Researcher: A serine stands at the start of a helix in our target, an actinomycete carrier domain-containing protein, in the kind of motif where such domains usually bear their phosphopantetheine arm. We have a 65-residue minibinder for that face.

Target: MLNDAHITDIVTSAIIDLLGDLHDEHDDIPLDATFAEVGLNSLMLARLVIALETEVGVDPFTGDRSIVDVHTVRELVAVYAEVAGDEQSAALAR

Starting binder: SNHREKYLSIFYGKPFNESPALREIGKKFLEKMEAVPDDDSPESRKAYKKAADDAFAEMMKLLRQ

Modelled complex:
């Protein structure tokens, strides 16, 4: 079962992996930081979204939601948690 | 279609933390993404991932210099 804490761990770990040796002081990723503030660039953000689709198992950016409206790590976690929760609810209802 | 649009929107919207060299890597990435068939096939998904992996490797080479 994917919950907010588990998705937070997935997202923050993926960001740390992208940064690698570029950010030696990344013990914790500040959730209220923007992607730019944590040291990501546009290419890293694209790579992150691809990685998260596989790791979380959902794609929240289909239809009317766009990644350009997501600015912070916390917002990214919230988007994945919302969609993952909706899919779990649909599966249980069957 | 939605796979292509989400990656394109990151670059056509408001790119951030870019340099001219990073912008060129991003342009190559977008050209590869636009060349992938707009379907949901396993081959297309592999092509998206490969394009992203190649662009990321090129970026890391640039940033480590």
């Amino acid at each position: 079962m994917l919950n907010d804490a588990h998705i937070t761990d997935i997202v923050t770990s993926a960001i740390i992996d992208l940064l690698g040796d570029l950010h030696d002081e990344h013990d914790d990723i500040p959730l209220d930081a923007t992607f730019a503030e944590v040291g990501l660039n546009s290419l890293m953000l694209a790579r992150l979204v691809i990685a998260l689709e596989t790791e979380v198992g959902v794609d929240p950016f289909t239809g009317d939601r766009s990644i350009v409206d997501v600015h912070t790590v916390r917002e990214l976690v919230a988007v994945y948690a919302e969609v993952a929760g909706d899919e779990q609810s649909a599966a249980l209802a069957r | 279609s939605n796979h292509r649009e989400k990656y394109l929107s990151i670059f056509y919207g408001k790119p951030f933390n870019e340099s001219p060299a990073l912008r060129e890597i991003g342009k190559k990435f977008l050209e590869k993404m636009e060349a992938v068939p707009d379907d949901d096939s396993p081959e297309s998904r592999k092509a998206y991932k490969k394009a992203a992996d190649d662009a990321f490797a090129e970026m890391m080479k640039l940033l480590r210099q």

What kind of evidence is there?

Modeller: Structures and outcomes alike are computed, with binding judged from a modelled interface and never measured. That serine is the target's Ser42. The binder's first helix and following loop lie beside it, while its third helix faces the target's Leu43, Met44 and Arg47. Every change is in the binder, and each mutant is compared with the running best.

Researcher: Take tyrosine in place of Phe56 and leucine in place of Met59. Phe56 rests against the target's Leu18 and Arg47, Met59 against its Leu43 and Met44.

Modeller: Computed binding goes down, so the starting design stays. No reliable pose emerges, leaving no contacts to explain why.

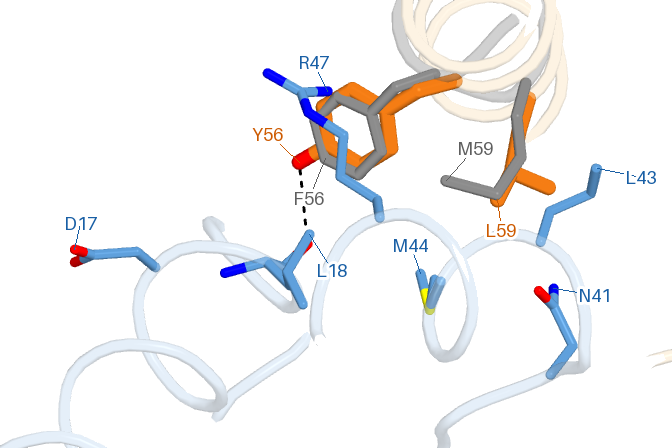
Tyrosine for Phe56 and leucine for Met59 near the target's Leu18, Leu43, Met44 and Arg47, with old side chains gray, new ones orange and target residues blue. Throughout, dashed lines are the polar contacts of just the one model drawn; the text follows the consensus of the predictions, so the two can differ.

Researcher: What about lysine in place of His3, which grazes the target's Glu53 and Asp59, and tyrosine in place of Lys14, which has no steady partner?

Modeller: The modelled interaction gets stronger, and this becomes the running best. Lys3 forms salt bridges with both acids. Tyr14 settles against the target's Phe35, Ser42, Leu45, Ile67 and Val68, hydrogen bonding to the backbone of Ile67 and Val70. Tyrosine plausibly suits a greasy patch edged with exposed backbone, though either change could be responsible.

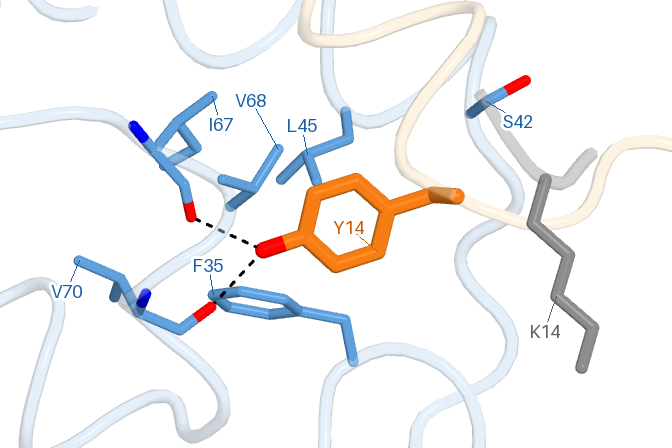
Tyrosine for Lys14 among the target's Phe35, Leu45, Ile67 and Val70, with the old binder overlaid on the new pose.

Researcher: And isoleucine in place of Tyr7, with leucine in place of Ala55? Tyr7 touches the target's Ile50 and hydrogen bonds to its Glu53; Ala55 meets its Leu43.

Modeller: That scores below the running best in the prediction. Ile7 keeps Ile50 but loses Glu53, Leu55 hardly reaches Leu43, and the binder's Lys3 loses its salt bridges. The missing polar links may contribute.

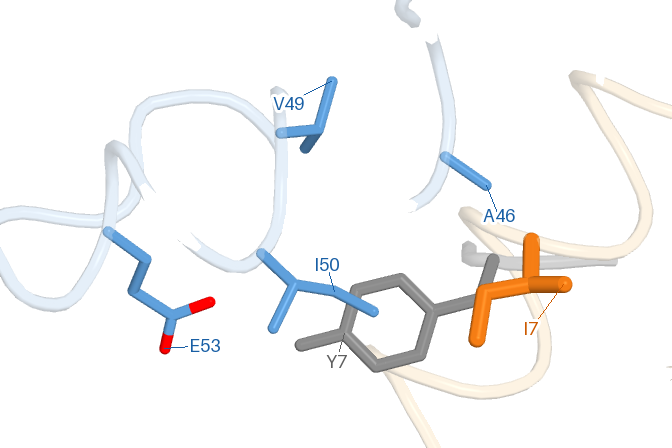
Isoleucine for Tyr7 beside the target's Ile50 and Glu53.

Researcher: Suppose we put glutamate in place of Phe16, now against the target's Asn41 and Leu43, and tyrosine in place of Phe29, also against Leu43.

Modeller: Computed binding is about level, and the running best stays. Neither new residue holds a steady contact, and the binder sits differently. A tie in another pose says little about whether the original pose needs those phenylalanines.

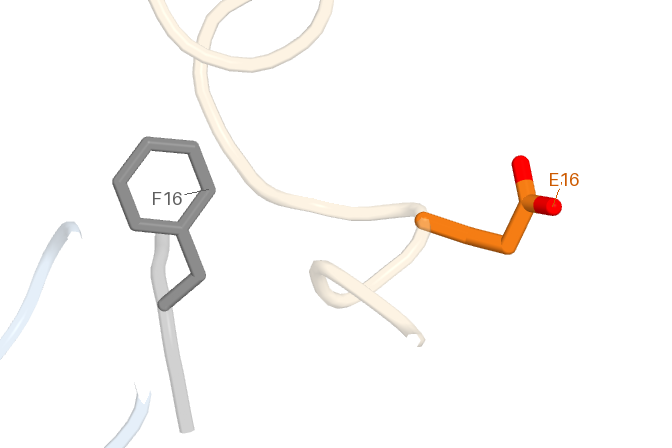
Glutamate for Phe16, with the old binder overlaid on the new pose and no target residue near enough to draw.

Researcher: How about tryptophan in place of Phe11 and threonine in place of Phe56? Phe11 lies on the target's Ser42 and Leu43, with a backbone hydrogen bond to the serine. Phe56 covers its Leu18, Met44 and Arg47.

Modeller: The modelled interaction gets weaker, so neither is kept. Trp11 retains the packing without the hydrogen bond. Thr56 hydrogen bonds to Arg47 but leaves Leu18 and Met44, perhaps a poor trade on this largely nonpolar surface.

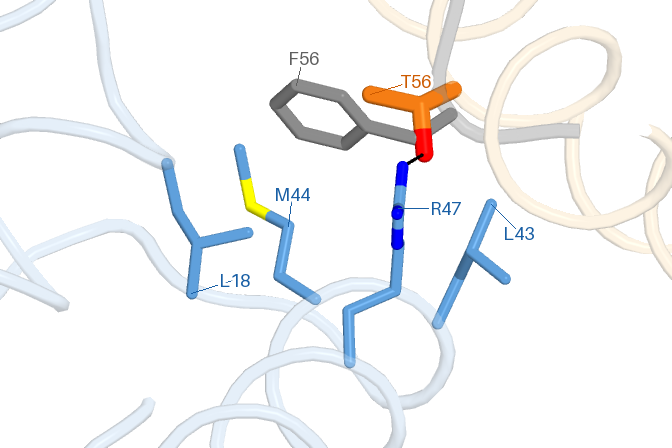
Threonine for Phe56 near the target's Leu18, Met44 and Arg47.

Researcher: With those same starting contacts, what of histidine in place of Phe16 and leucine in place of Phe56?

Modeller: Down goes computed binding, and the mutant is dropped. His16 touches only the target's Ser42, Leu56 merely skims the phenylalanine's partners, and the binder's Phe11 and Pro15 lose backbone hydrogen bonds to Ser42. Looser packing at either position could account for it.

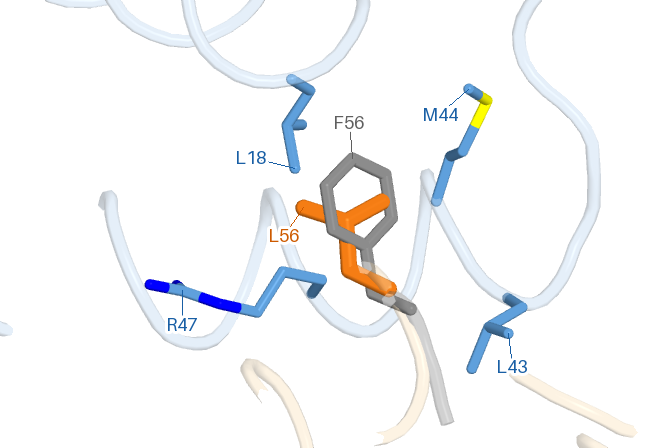
Leucine for Phe56 near the target's Leu18, Met44 and Arg47.

Researcher: Consider tyrosine in place of Met59, which sits on the target's Leu43 and Met44, and arginine in place of Met60, on the target's Leu22.

Modeller: Predicted binding is essentially unchanged, and we keep the running best. Tyr59 touches the target's Leu22 and Leu43 and hydrogen bonds to its Asn41, but leaves Met44. Arg60 pairs with the target's Asp21 while approaching the like-charged Arg47. Gains and costs may cancel.

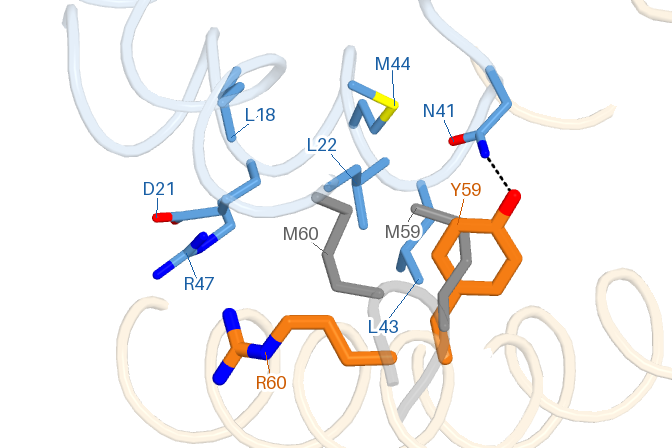
Tyrosine for Met59 and arginine for Met60 near the target's Asp21, Leu22, Asn41, Leu43 and Arg47.

Researcher: What happens with leucine in place of Ile10 and valine in place of Ala55? Ile10 nestles among the target's Leu45, Ala46, Val49 and Ile67, while Ala55 touches its Leu43.

Modeller: The prediction scores this below the running best, which stays. Val55 still meets Leu43, but Leu10 misses Val49, and the binder's Tyr7 lets go of the target's Glu53. Isoleucine's branching may fit this hollow better, though the valine could also be the cause.

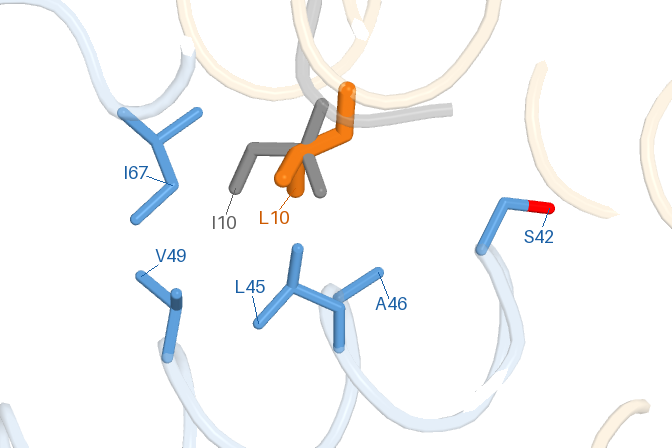
Leucine for Ile10 among the target's Leu45, Ala46, Val49 and Ile67.

Researcher: Now arginine in place of Tyr48, which just brushes the target's Ile50, and leucine in place of Ala51, which has no lasting contact.

Modeller: Computed binding goes up, and both are carried forward. Arg48 still only brushes Ile50, and Leu51 finds no partner. Elsewhere the binder's Lys6, Ile10 and Phe16 gain packing while Tyr7 and Phe11 lose hydrogen bonds. The changed residues' own contacts don't explain the gain.

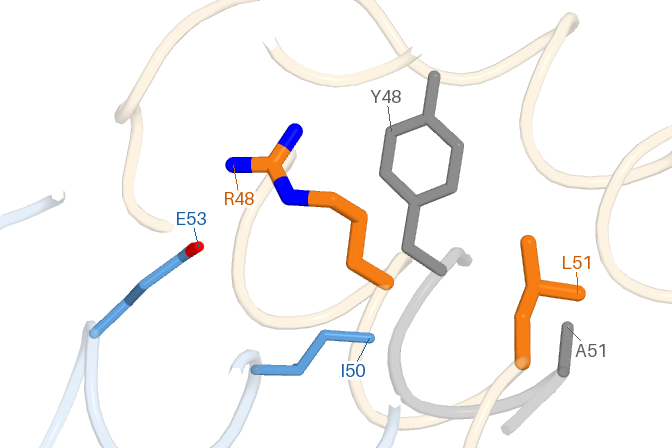
Arginine for Tyr48 and leucine for Ala51, with the target's Ile50 and Glu53.

Researcher: And histidine in place of Lys3, with lysine in place of Arg45? Lys3 has salt bridges to the target's Glu53 and Asp59; Arg45 hydrogen bonds to the backbone of that Glu53.

Modeller: This scores above the running best in the model and replaces it. His3 barely reaches Asp59, but Lys45 forms a salt bridge with Glu53, and the binder's Tyr7 and Lys49 gain packing. So the bridges from position 3 look dispensable, at least with Lys45 present.

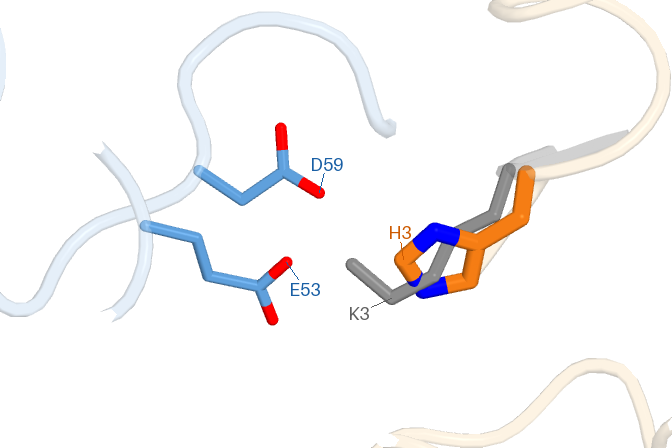
Histidine for Lys3 near the target's Glu53 and Asp59.

Researcher: Take glycine in place of Lys6 and isoleucine in place of Leu63. Lys6 lies along the target's Val49 and Phe61 and pairs with its Asp59. Leu63 touches the target's Leu22.

Modeller: The modelled interaction weakens, and both are discarded. Gly6 has no steady contact, and the pose shifts, putting Ile63 against the target's Leu43, Ala46, Arg47 and Ile50. Glycine removes both a charge and a nonpolar stem and tends to loosen helices, which may free that end.

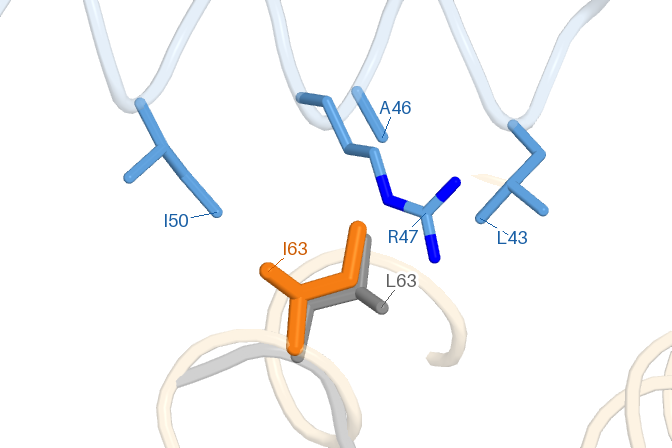
Isoleucine for Leu63 by the target's Leu43, Ala46, Arg47 and Ile50, with the old binder overlaid on the new pose.

Researcher: What about phenylalanine in place of Tyr7, now on the target's Ala46 and Ile50, and tryptophan in place of Tyr14? Tyr14 touches the target's Phe35, Leu45 and Ile67 and hydrogen bonds to the backbone of Ile67 and Val70.

Modeller: Computed binding falls, so the tyrosines stay. Phe7 keeps the same partners. Trp14 keeps its packing and adds the target's Val68, but the backbone hydrogen bonds vanish. That suggests the hydroxyl at 14 matters, without isolating it.

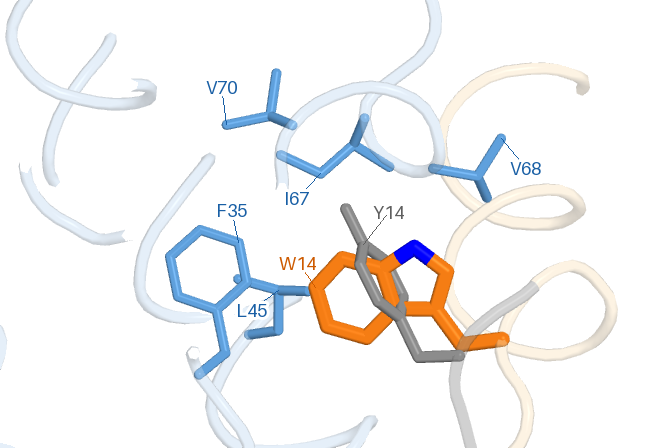
Tryptophan for Tyr14 among the target's Phe35, Leu45, Ile67, Val68 and Val70.

Researcher: Then alanine in place of Ser9, which skims the target's Ser66, Ile67 and Val68, and glutamine in place of Phe16, now spread over its Phe35, Ala36, Leu40, Asn41, Ser42 and Leu45?

Modeller: A weaker modelled interaction results, and the running best holds. Ala9 stays marginal, while Gln16 swaps all that packing for a hydrogen bond to Ser42. In this pose, a broad nonpolar ring probably serves better.

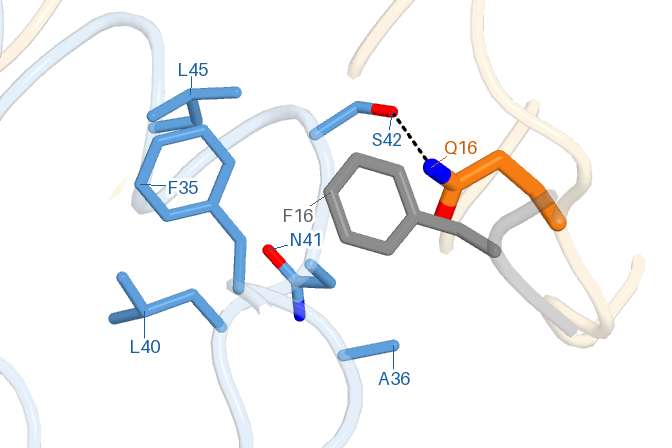
Glutamine for Phe16 near the target's Phe35, Leu40, Asn41 and Ser42.

Researcher: Suppose tyrosine goes in place of Ile10, which touches the target's Ser42, Leu45, Ala46, Val49 and Ile67, and valine in place of Phe29, on its Leu43.

Modeller: Computed binding goes down sharply, and neither is kept. The pose changes, with Tyr10 only grazing the target's Asn41 and Ser42 and Val29 out of steady contact. The ring may be too large for the hollow, and shrinking Phe29 may disturb the binder's own packing.

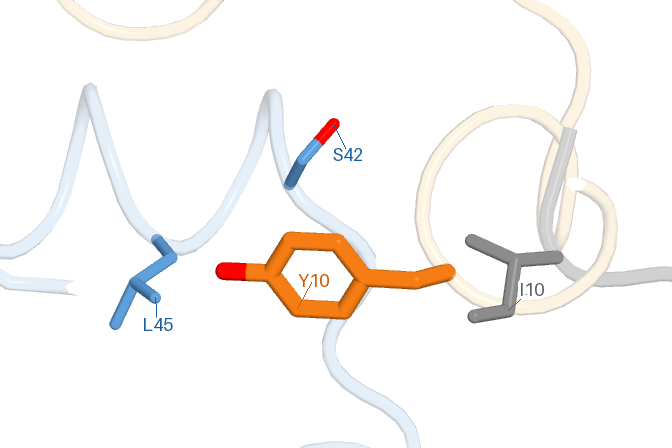
Tyrosine for Ile10 near the target's Ser42 and Leu45, with the old binder overlaid on the new pose.

Researcher: How about tyrosine in place of Asp53, salt-bridged to the target's Arg47, and tryptophan in place of Met59, against its Leu43 and Met44?

Modeller: The prediction scores it far below the running best, which stands. No dependable pose appears. Losing the charge pair or adding rigid bulk could be responsible, although the earlier mutant with tyrosine at 59 holds level.

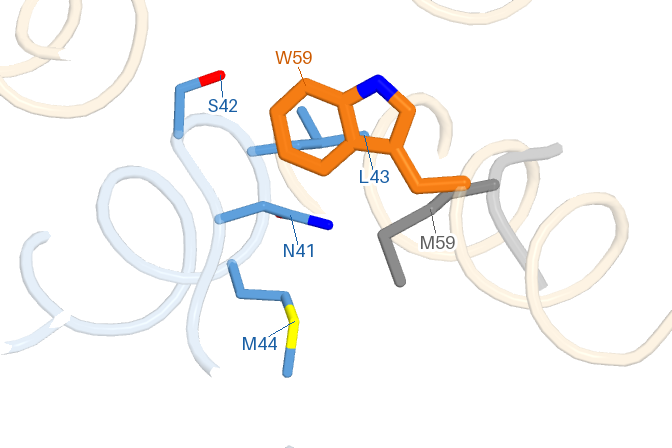
Tryptophan for Met59 near the target's Leu43 and Met44, with the mutant overlaid on the earlier pose.

Researcher: And isoleucine in place of Phe56, on the target's Leu18, Met44 and Arg47, with glutamate in place of Met60, on the target's Leu22?

Modeller: The modelled interaction gets stronger, making this the running best. Ile56 leaves Leu18 but packs against the target's Leu43, Met44 and Arg47. Glu60 has no steady partner. Since leucine at 56 hardly makes contact, shape may count as well as greasiness, but the glutamate's share is unknown.

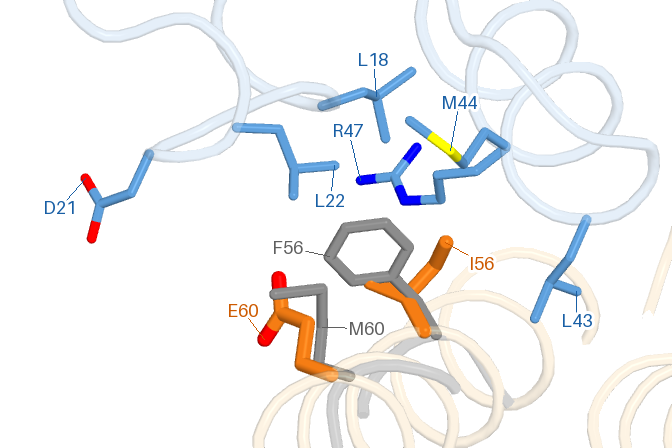
Isoleucine for Phe56 and glutamate for Met60 near the target's Leu22, Leu43, Met44 and Arg47.

Researcher: What of lysine in place of Glu18 and leucine in place of Phe29? Glu18 rests on the target's Asn41 and hydrogen bonds to both backbone and side chain of its Ser42. Phe29 touches its Leu43.

Modeller: Computed binding drops steeply, with no trustworthy pose, and the mutant is set aside. A carboxylate suits the exposed backbone amides at a helix's start, whereas lysine cannot accept those hydrogen bonds. Yet both mutants with an aliphatic residue at 29 fall steeply, so the lost ring is also a suspect.

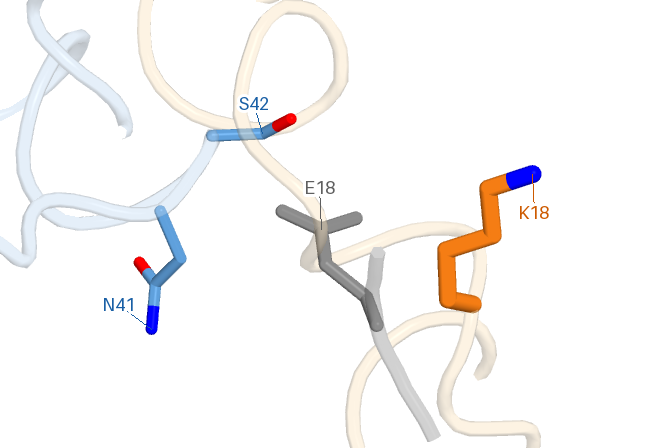
Lysine for Glu18 beside the target's Asn41 and Ser42, with the mutant overlaid on the earlier pose.

Researcher: Which design comes out best overall?

Modeller: The one carrying Tyr14, Lys45, Arg48, Leu51, Ile56 and Glu60, with His3 restored. Its predicted binding is far above the start's, and its interface is modelled with confidence.

Final binder: SNHREKYLSIFYGYPFNESPALREIGKKFLEKMEAVPDDDSPESKKARKKLADDAIAEMEKLLRQ

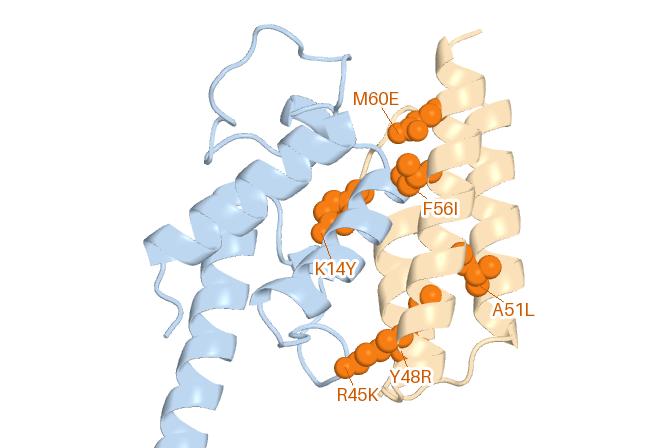
The whole final complex, target pale blue and binder pale orange, with side chains that differ from the start as orange spheres.

Researcher: So what does this target want from a binder?

Modeller: The predictions favor nonpolar cover around the target's Ser42 helix, with a few well-placed polar groups. On the binder, that means isoleucine at 10 against the target's Leu45, Ala46 and Ile67; tyrosine at 14 reaching the backbone of its Ile67 and Val70; and phenylalanine at 16 over its Phe35 and Leu40. The binder's Tyr7 covers the target's Ile50, while its Phe11, Phe29, Ala55, Ile56 and Met59 surround the target's Leu43. Among charges, they favor keeping the binder's Glu18 at the target's Ser42, its Asp53 at Arg47, and its Lys6 at the target's Glu53 and Asp59.

Because the changes come in pairs, each preference is an inference. The predictions argue against bulk at binder position 10, glycine at 6, aliphatic residues at 29, and trading broad packing at 16 or 56 for a lone hydrogen bond.